Side-chain replacements in a minibinder against a predicted spore coat protein

The target is a predicted spore coat protein from Eubacteriales, possibly a single domain of it.

Target sequence: MDEKELMQDLLTSEKQVISAYSTGITETSCVNLRNTLVNNFKNAQDVQYKIFDTMRQKGWYPTKDAQATEVQQLKDQSNQMMSSLK

Starting binder: SNRKFSKSNLSEEEIEELEELELFEESLENAKKRKRKLEEAEEDVISKGDLSPRQSVIMMKLFDMLFSIIDIIIELLEKLIAA

Here is the predicted structure of the unmutated complex.
């Protein structure tokens, strides 16, 4: 994979883990686990933003059509994950 | 020093590439730290045994998903650094 494709996959993966952390934070009653998930969420968000900003500066941020596809993929993954938890 | 000489002689593109590599290395360290903290949290949850059956199933699925994703992130970052 070239650098652009690797960074796109990385950005997508960080967005997926951010969504998973949000779900985990709301489902746990264990204080230590909740604190770990909150801290990992903040650290993942920091990386996601820096990767996004680098791609934006390079002109590699997805076009409007690519963004719509990515949003739909994230929605489908989120819905599937929520269905399995229910 | 190498630091001063290198920057004064590098093109803008070369400086950006060095900064980008630093970003990937910092991001890799961030991801590895997140993984270590998750491993510690999983061990703590297991040792306390506090969860209801429903909560245990949810947490097992959550940990499996988080570890799968963080391992992909680490792999992608290692590839970016090696490039």
């Amino acid at each position: 994979m070239d650098e652009k494709e690797l960074m796109q996959d990385l950005l997508t993966s960080e967005k997926q883990v951010i969504s998973a952390y949000s779900t985990g934070i709301t489902e746990t009653s264990c204080v230590n686990l909740r604190n770990t998930l909150v801290n990992n969420f903040k650290n993942a968000q920091d990386v996601q933003y820096k990767i996004f900003d680098t791609m934006r500066q390079k002109g590699w941020y997805p076009t409007k059509d690519a963004q719509a596809t990515e949003v739909q993929q994230l929605k489908d993954q989120s819905n599937q994950m929520m269905s399995s938890l229910k | 020093s190498n630091r001063k000489f290198s920057k004064s002689n590098l093109s803008e593109e070369e400086i950006e590439e060095l900064e980008e590599l630093e970003l990937f290395e910092e991001s890799l360290e961030n991801a590895k730290k997140r993984k270590r903290k998750l491993e510690e949290a999983e061990e703590d949850v297991i040792s306390k045994g506090d969860l209801s059956p429903r909560q245990s199933v949810i947490m097992m699925k959550l940990f499996d998903m988080l570890f799968s994703i963080i391992d992909i992130i680490i792999e992608l970052l290692e590839k970016l650094i090696a490039a």

All structures and binding outcomes here are computed, and none has been measured.

The first mutant changes binder glutamine 55 to serine, in helix 3. Predicted binding remains comparable to that of the reference, the best design so far, which here is the starting binder. Gln55 only grazes target Ser29, and the shorter serine makes no lasting contact, so little seems to be lost.

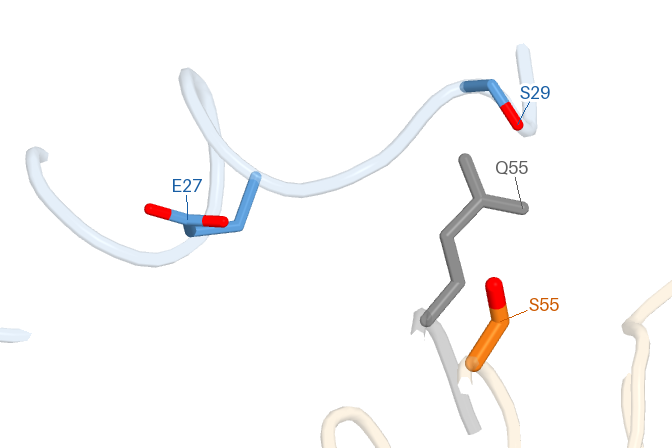
Glutamine 55 to serine near target Glu27 and Ser29, with the old side chain gray, the new one orange and target residues blue. Only one of the repeated predictions is pictured each time, with dashes for its possible hydrogen bonds; the discussion ignores those that don't recur across predictions.

With binder leucine 77 changed to alanine, in helix 3, predicted binding strength seems level with the reference. Packing against target Leu10 disappears, along with some contacts elsewhere, while binder Glu26 gains a salt bridge to target Lys50. Binder Ile73 and Leu76 also cover Leu10, which may make Leu77 dispensable.

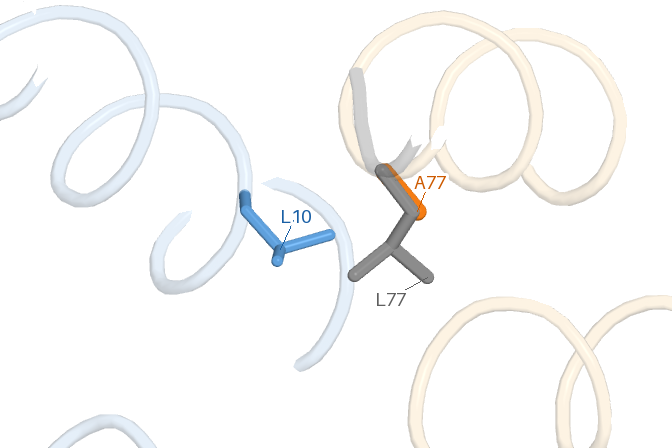
Leucine 77 to alanine beside target Leu10.

Computationally, the mutant carrying isoleucine 69 to methionine, also in helix 3, binds comparably to the reference. Both side chains rest on target Gln16 and Val17, but methionine trades target Ser13 for Ala20. This patch appears to accept either hydrophobic shape.

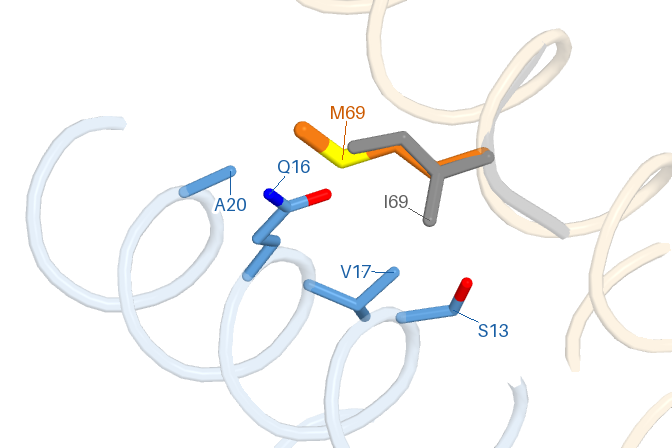
Isoleucine 69 to methionine with target Ser13, Gln16, Val17 and Ala20.

After binder phenylalanine 63 in helix 3 is changed to glycine, modelled binding stays about the same. The ring's contact with target Leu33 goes, as does that of binder Met59 with target Glu27. A new hydrogen bond from binder Gln55 to target Ser29 may compensate.

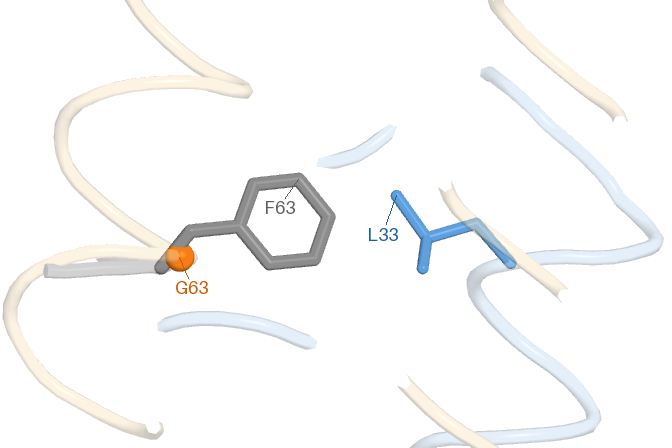
Phenylalanine 63 to glycine beside target Leu33.

For binder leucine 66 to alanine, in helix 3, predicted binding strength is higher than for the reference. Leucine lies against target Ala20 and Tyr21, whereas alanine just brushes Val17 and Tyr21. Binder Gln55 gains a hydrogen bond to target Ser29, and binder Leu62 shifts from target Gly24 to Thr23. The smaller side chain may let this particular design settle differently, though the contacts do not clearly explain the gain. This mutant becomes the reference.

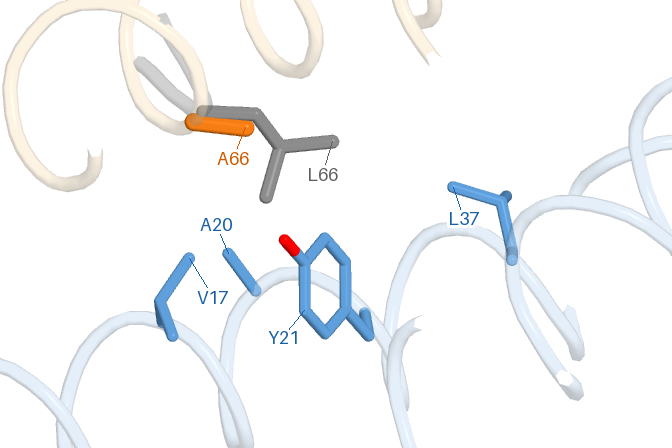
Leucine 66 to alanine among target Val17, Ala20, Tyr21 and Leu37.

The mutant with asparagine 30 changed to threonine, in helix 2, is computed to bind far less favorably than the reference. Asn30 hydrogen-bonds to the backbone of target Asn43 and packs against Asn43 and Val47. Threonine keeps only the Asn43 packing, suggesting that asparagine's reach and amide group suit this spot.

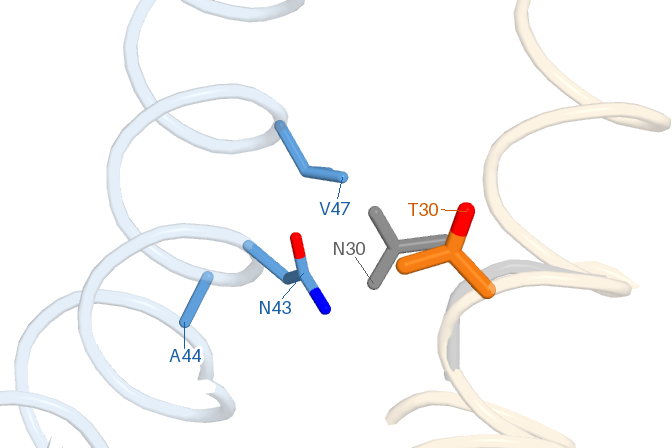
Asparagine 30 to threonine with target Asn43, Ala44 and Val47.

Changing binder glutamine 55 to asparagine leaves predicted binding comparable. The shorter amide gives up the hydrogen bond to target Ser29 and only skims Glu27, so that bond alone seems to count for little.

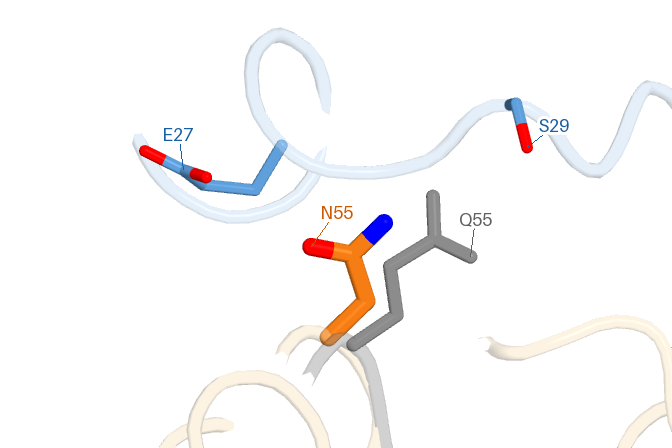
Glutamine 55 to asparagine near target Glu27 and Ser29.

With binder lysine 79 changed to proline, late in helix 3, predicted binding strength is much lower than for the reference. The contact with target Leu6 vanishes, and binder Phe24, Ser27 and Ile73 lose target Ile51, Val47 and Leu10, respectively. Proline cannot donate a backbone hydrogen bond, so it probably distorts the helix and disturbs the wider fit.

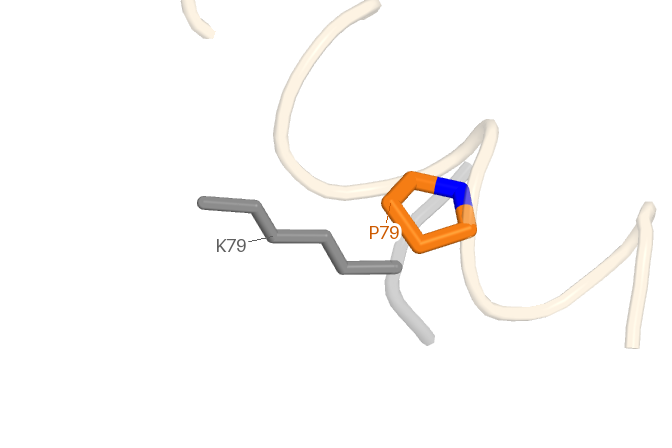
Lysine 79 to proline, with the old binder laid onto the new pose and no target residue near enough to draw.

Computationally, the binder carrying phenylalanine 24 to leucine, in helix 2, binds unfavorably compared with the reference. The ring spans target Met7 and Ile51, while leucine hardly reaches Ile51, and binder Leu23 loses that residue too. This hydrophobic patch seems to need the larger side chain.

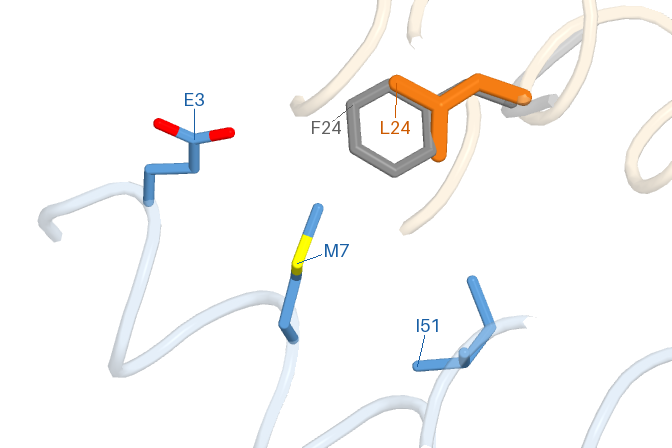
Phenylalanine 24 to leucine with target Glu3, Met7 and Ile51.

The next mutant combines two replacements in helix 2, asparagine 30 to phenylalanine and aspartate 44 to tryptophan. Predicted binding deteriorates sharply. Phe30 keeps target Val47 but loses Asn43, including the backbone hydrogen bond. Trp44 lies against target Cys30 and Asn32, where aspartate only grazed Asn32. The loss fits the threonine result at position 30, but neither replacement can be blamed alone.

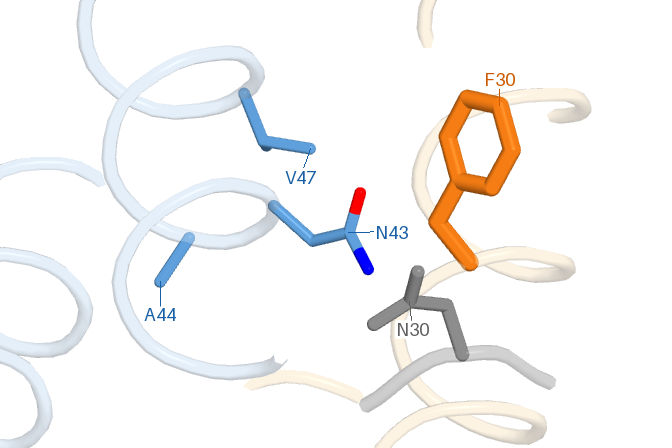
Asparagine 30 to phenylalanine with target Asn43, Ala44 and Val47.

For binder leucine 23 to methionine, in helix 2, modelled binding strength seems level with the reference. Methionine retains target Lys50 and Ile51 and extends to Thr54, an added contact that brings no evident benefit.

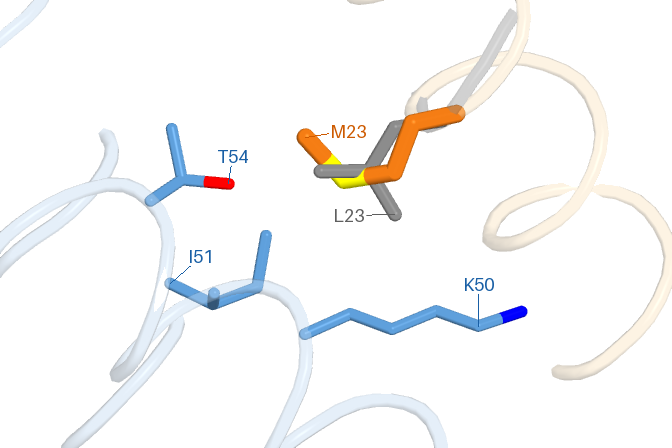
Leucine 23 to methionine with target Lys50, Ile51 and Thr54.

The mutant carrying glutamine 55 to glutamate is computed to bind more favorably than the reference. Glutamine hydrogen-bonds only to target Ser29. Glutamate packs against and hydrogen-bonds to both Thr28 and Ser29, including the Ser29 backbone, and binder Met59 also gains Thr28. A carboxylate is a strong acceptor for hydroxyl and backbone NH groups, which may explain why it outdoes serine, asparagine and glutamine at this target loop. This mutant becomes the reference.

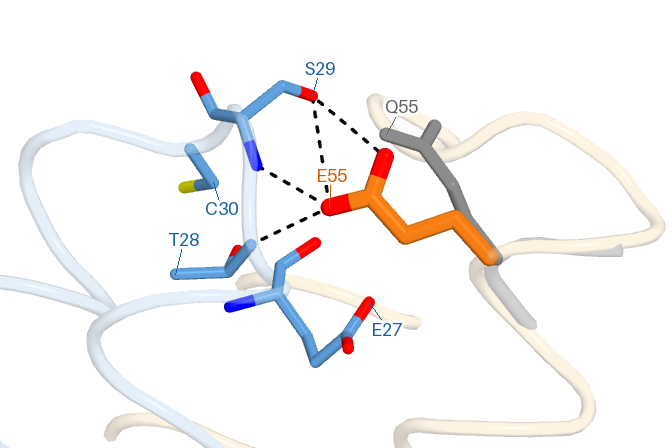
Glutamine 55 to glutamate beside target Glu27, Thr28, Ser29 and Cys30.

After binder serine 27 in helix 2 is changed to alanine, predicted binding remains comparable. Both small residues sit against target Val47, so the hydroxyl appears unnecessary.

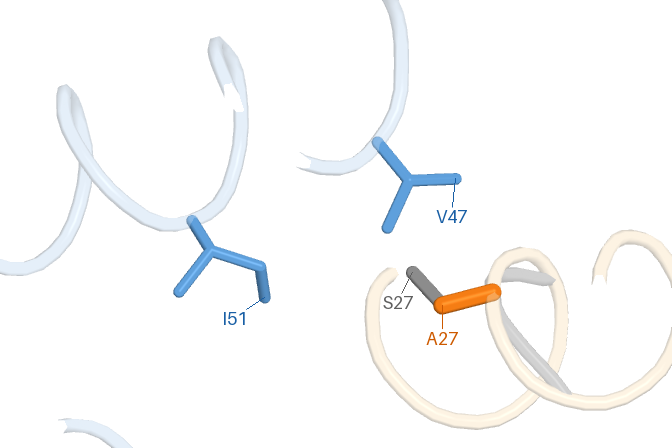
Serine 27 to alanine with target Val47 and Ile51.

Another mutant pairs arginine 34 to glutamine, in helix 2, with alanine 83 to methionine, at the binder's C-terminus. Its predicted binding strength is higher than for the reference. Gln34 gives up arginine's salt bridge to target Glu14 and its contact with Asn43, keeps Asn40 and Ala44, and both packs against and hydrogen-bonds to Tyr21. Met83 rests on target Asp2 and Glu3, where alanine had no stable contact. Either replacement could supply the gain, and both pass into the new reference.

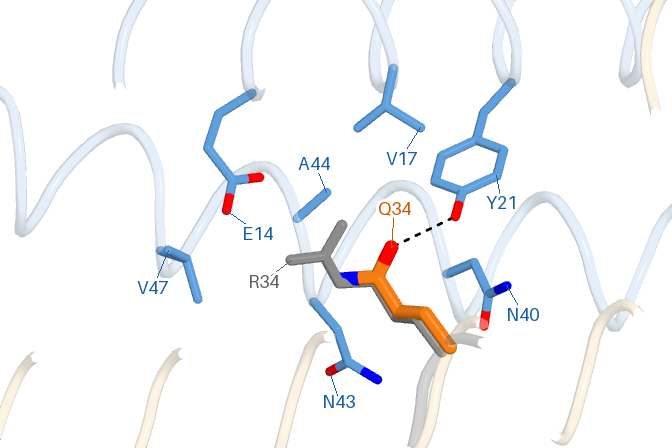
Arginine 34 to glutamine among target Glu14, Val17, Tyr21, Asn40, Asn43, Ala44 and Val47.

Computationally, the binder with leucine 62 changed to isoleucine, in helix 3, binds comparably to the reference. It keeps target Thr23 and adds Gly24, so either branching pattern seems to fit.

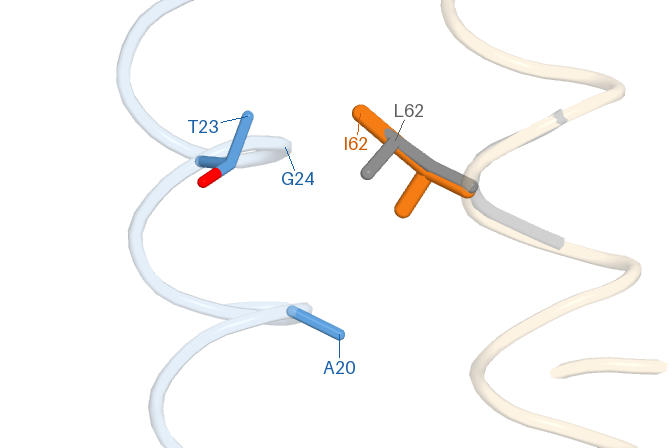
Leucine 62 to isoleucine with target Ala20, Thr23 and Gly24.

Changing binder alanine 66 back to leucine leaves predicted binding about the same. Leucine regains target Ala20 and Tyr21, while binder Glu55 loses target Thr28 and binder Phe24 loses target Ile51. These shifts may cancel, and alanine's earlier advantage appears to depend on the surrounding sequence. The reference keeps alanine.

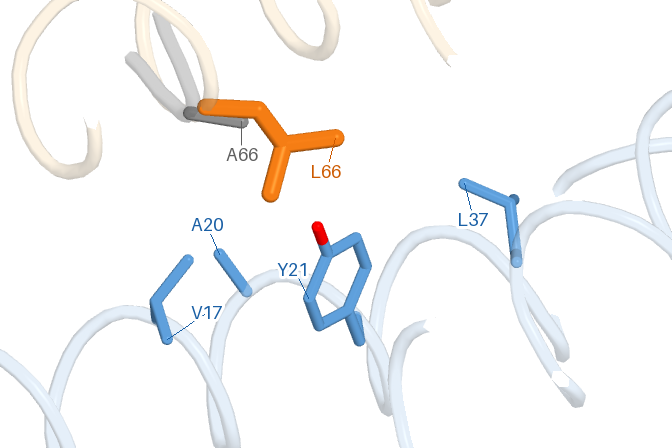
Alanine 66 to leucine among target Val17, Ala20, Tyr21 and Leu37.

The best design overall carries leucine 66 to alanine, glutamine 55 to glutamate, arginine 34 to glutamine and alanine 83 to methionine. It is predicted to bind far better than the starting binder, with a confidently modelled interface.

Final binder: SNRKFSKSNLSEEEIEELEELELFEESLENAKKQKRKLEEAEEDVISKGDLSPRESVIMMKLFDMAFSIIDIIIELLEKLIAM

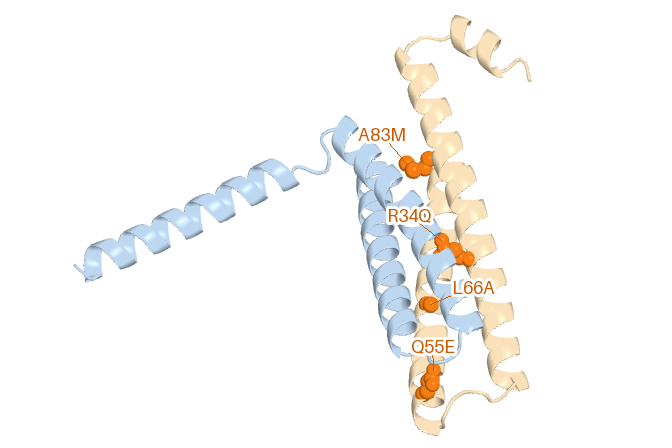
The final complex, with the target pale blue, the binder pale orange and side chains that differ from the start as orange spheres.

For this target, the predictions favor a large aromatic residue at binder position 24, against target Met7 and Ile51, and glutamate at 55, facing the target loop at Thr28 and Ser29. They favor asparagine at 30, against target Asn43 and Val47, although its backbone hydrogen bond is not seen in the final model. Glutamine at 34 and methionine at 83 are supported only as a pair.

Binder Ile69, Ile73, Leu76 and Leu80 provide hydrophobic packing along the target's first helix, though of these only position 69 is varied. Binder positions 23, 62 and 69 accept similar hydrophobic side chains, 27 accepts serine or alanine, and 63, 66 and 77 tolerate less bulk. The predictions argue against proline at 79, leucine at 24, threonine at 30, and the combination of phenylalanine at 30 with tryptophan at 44.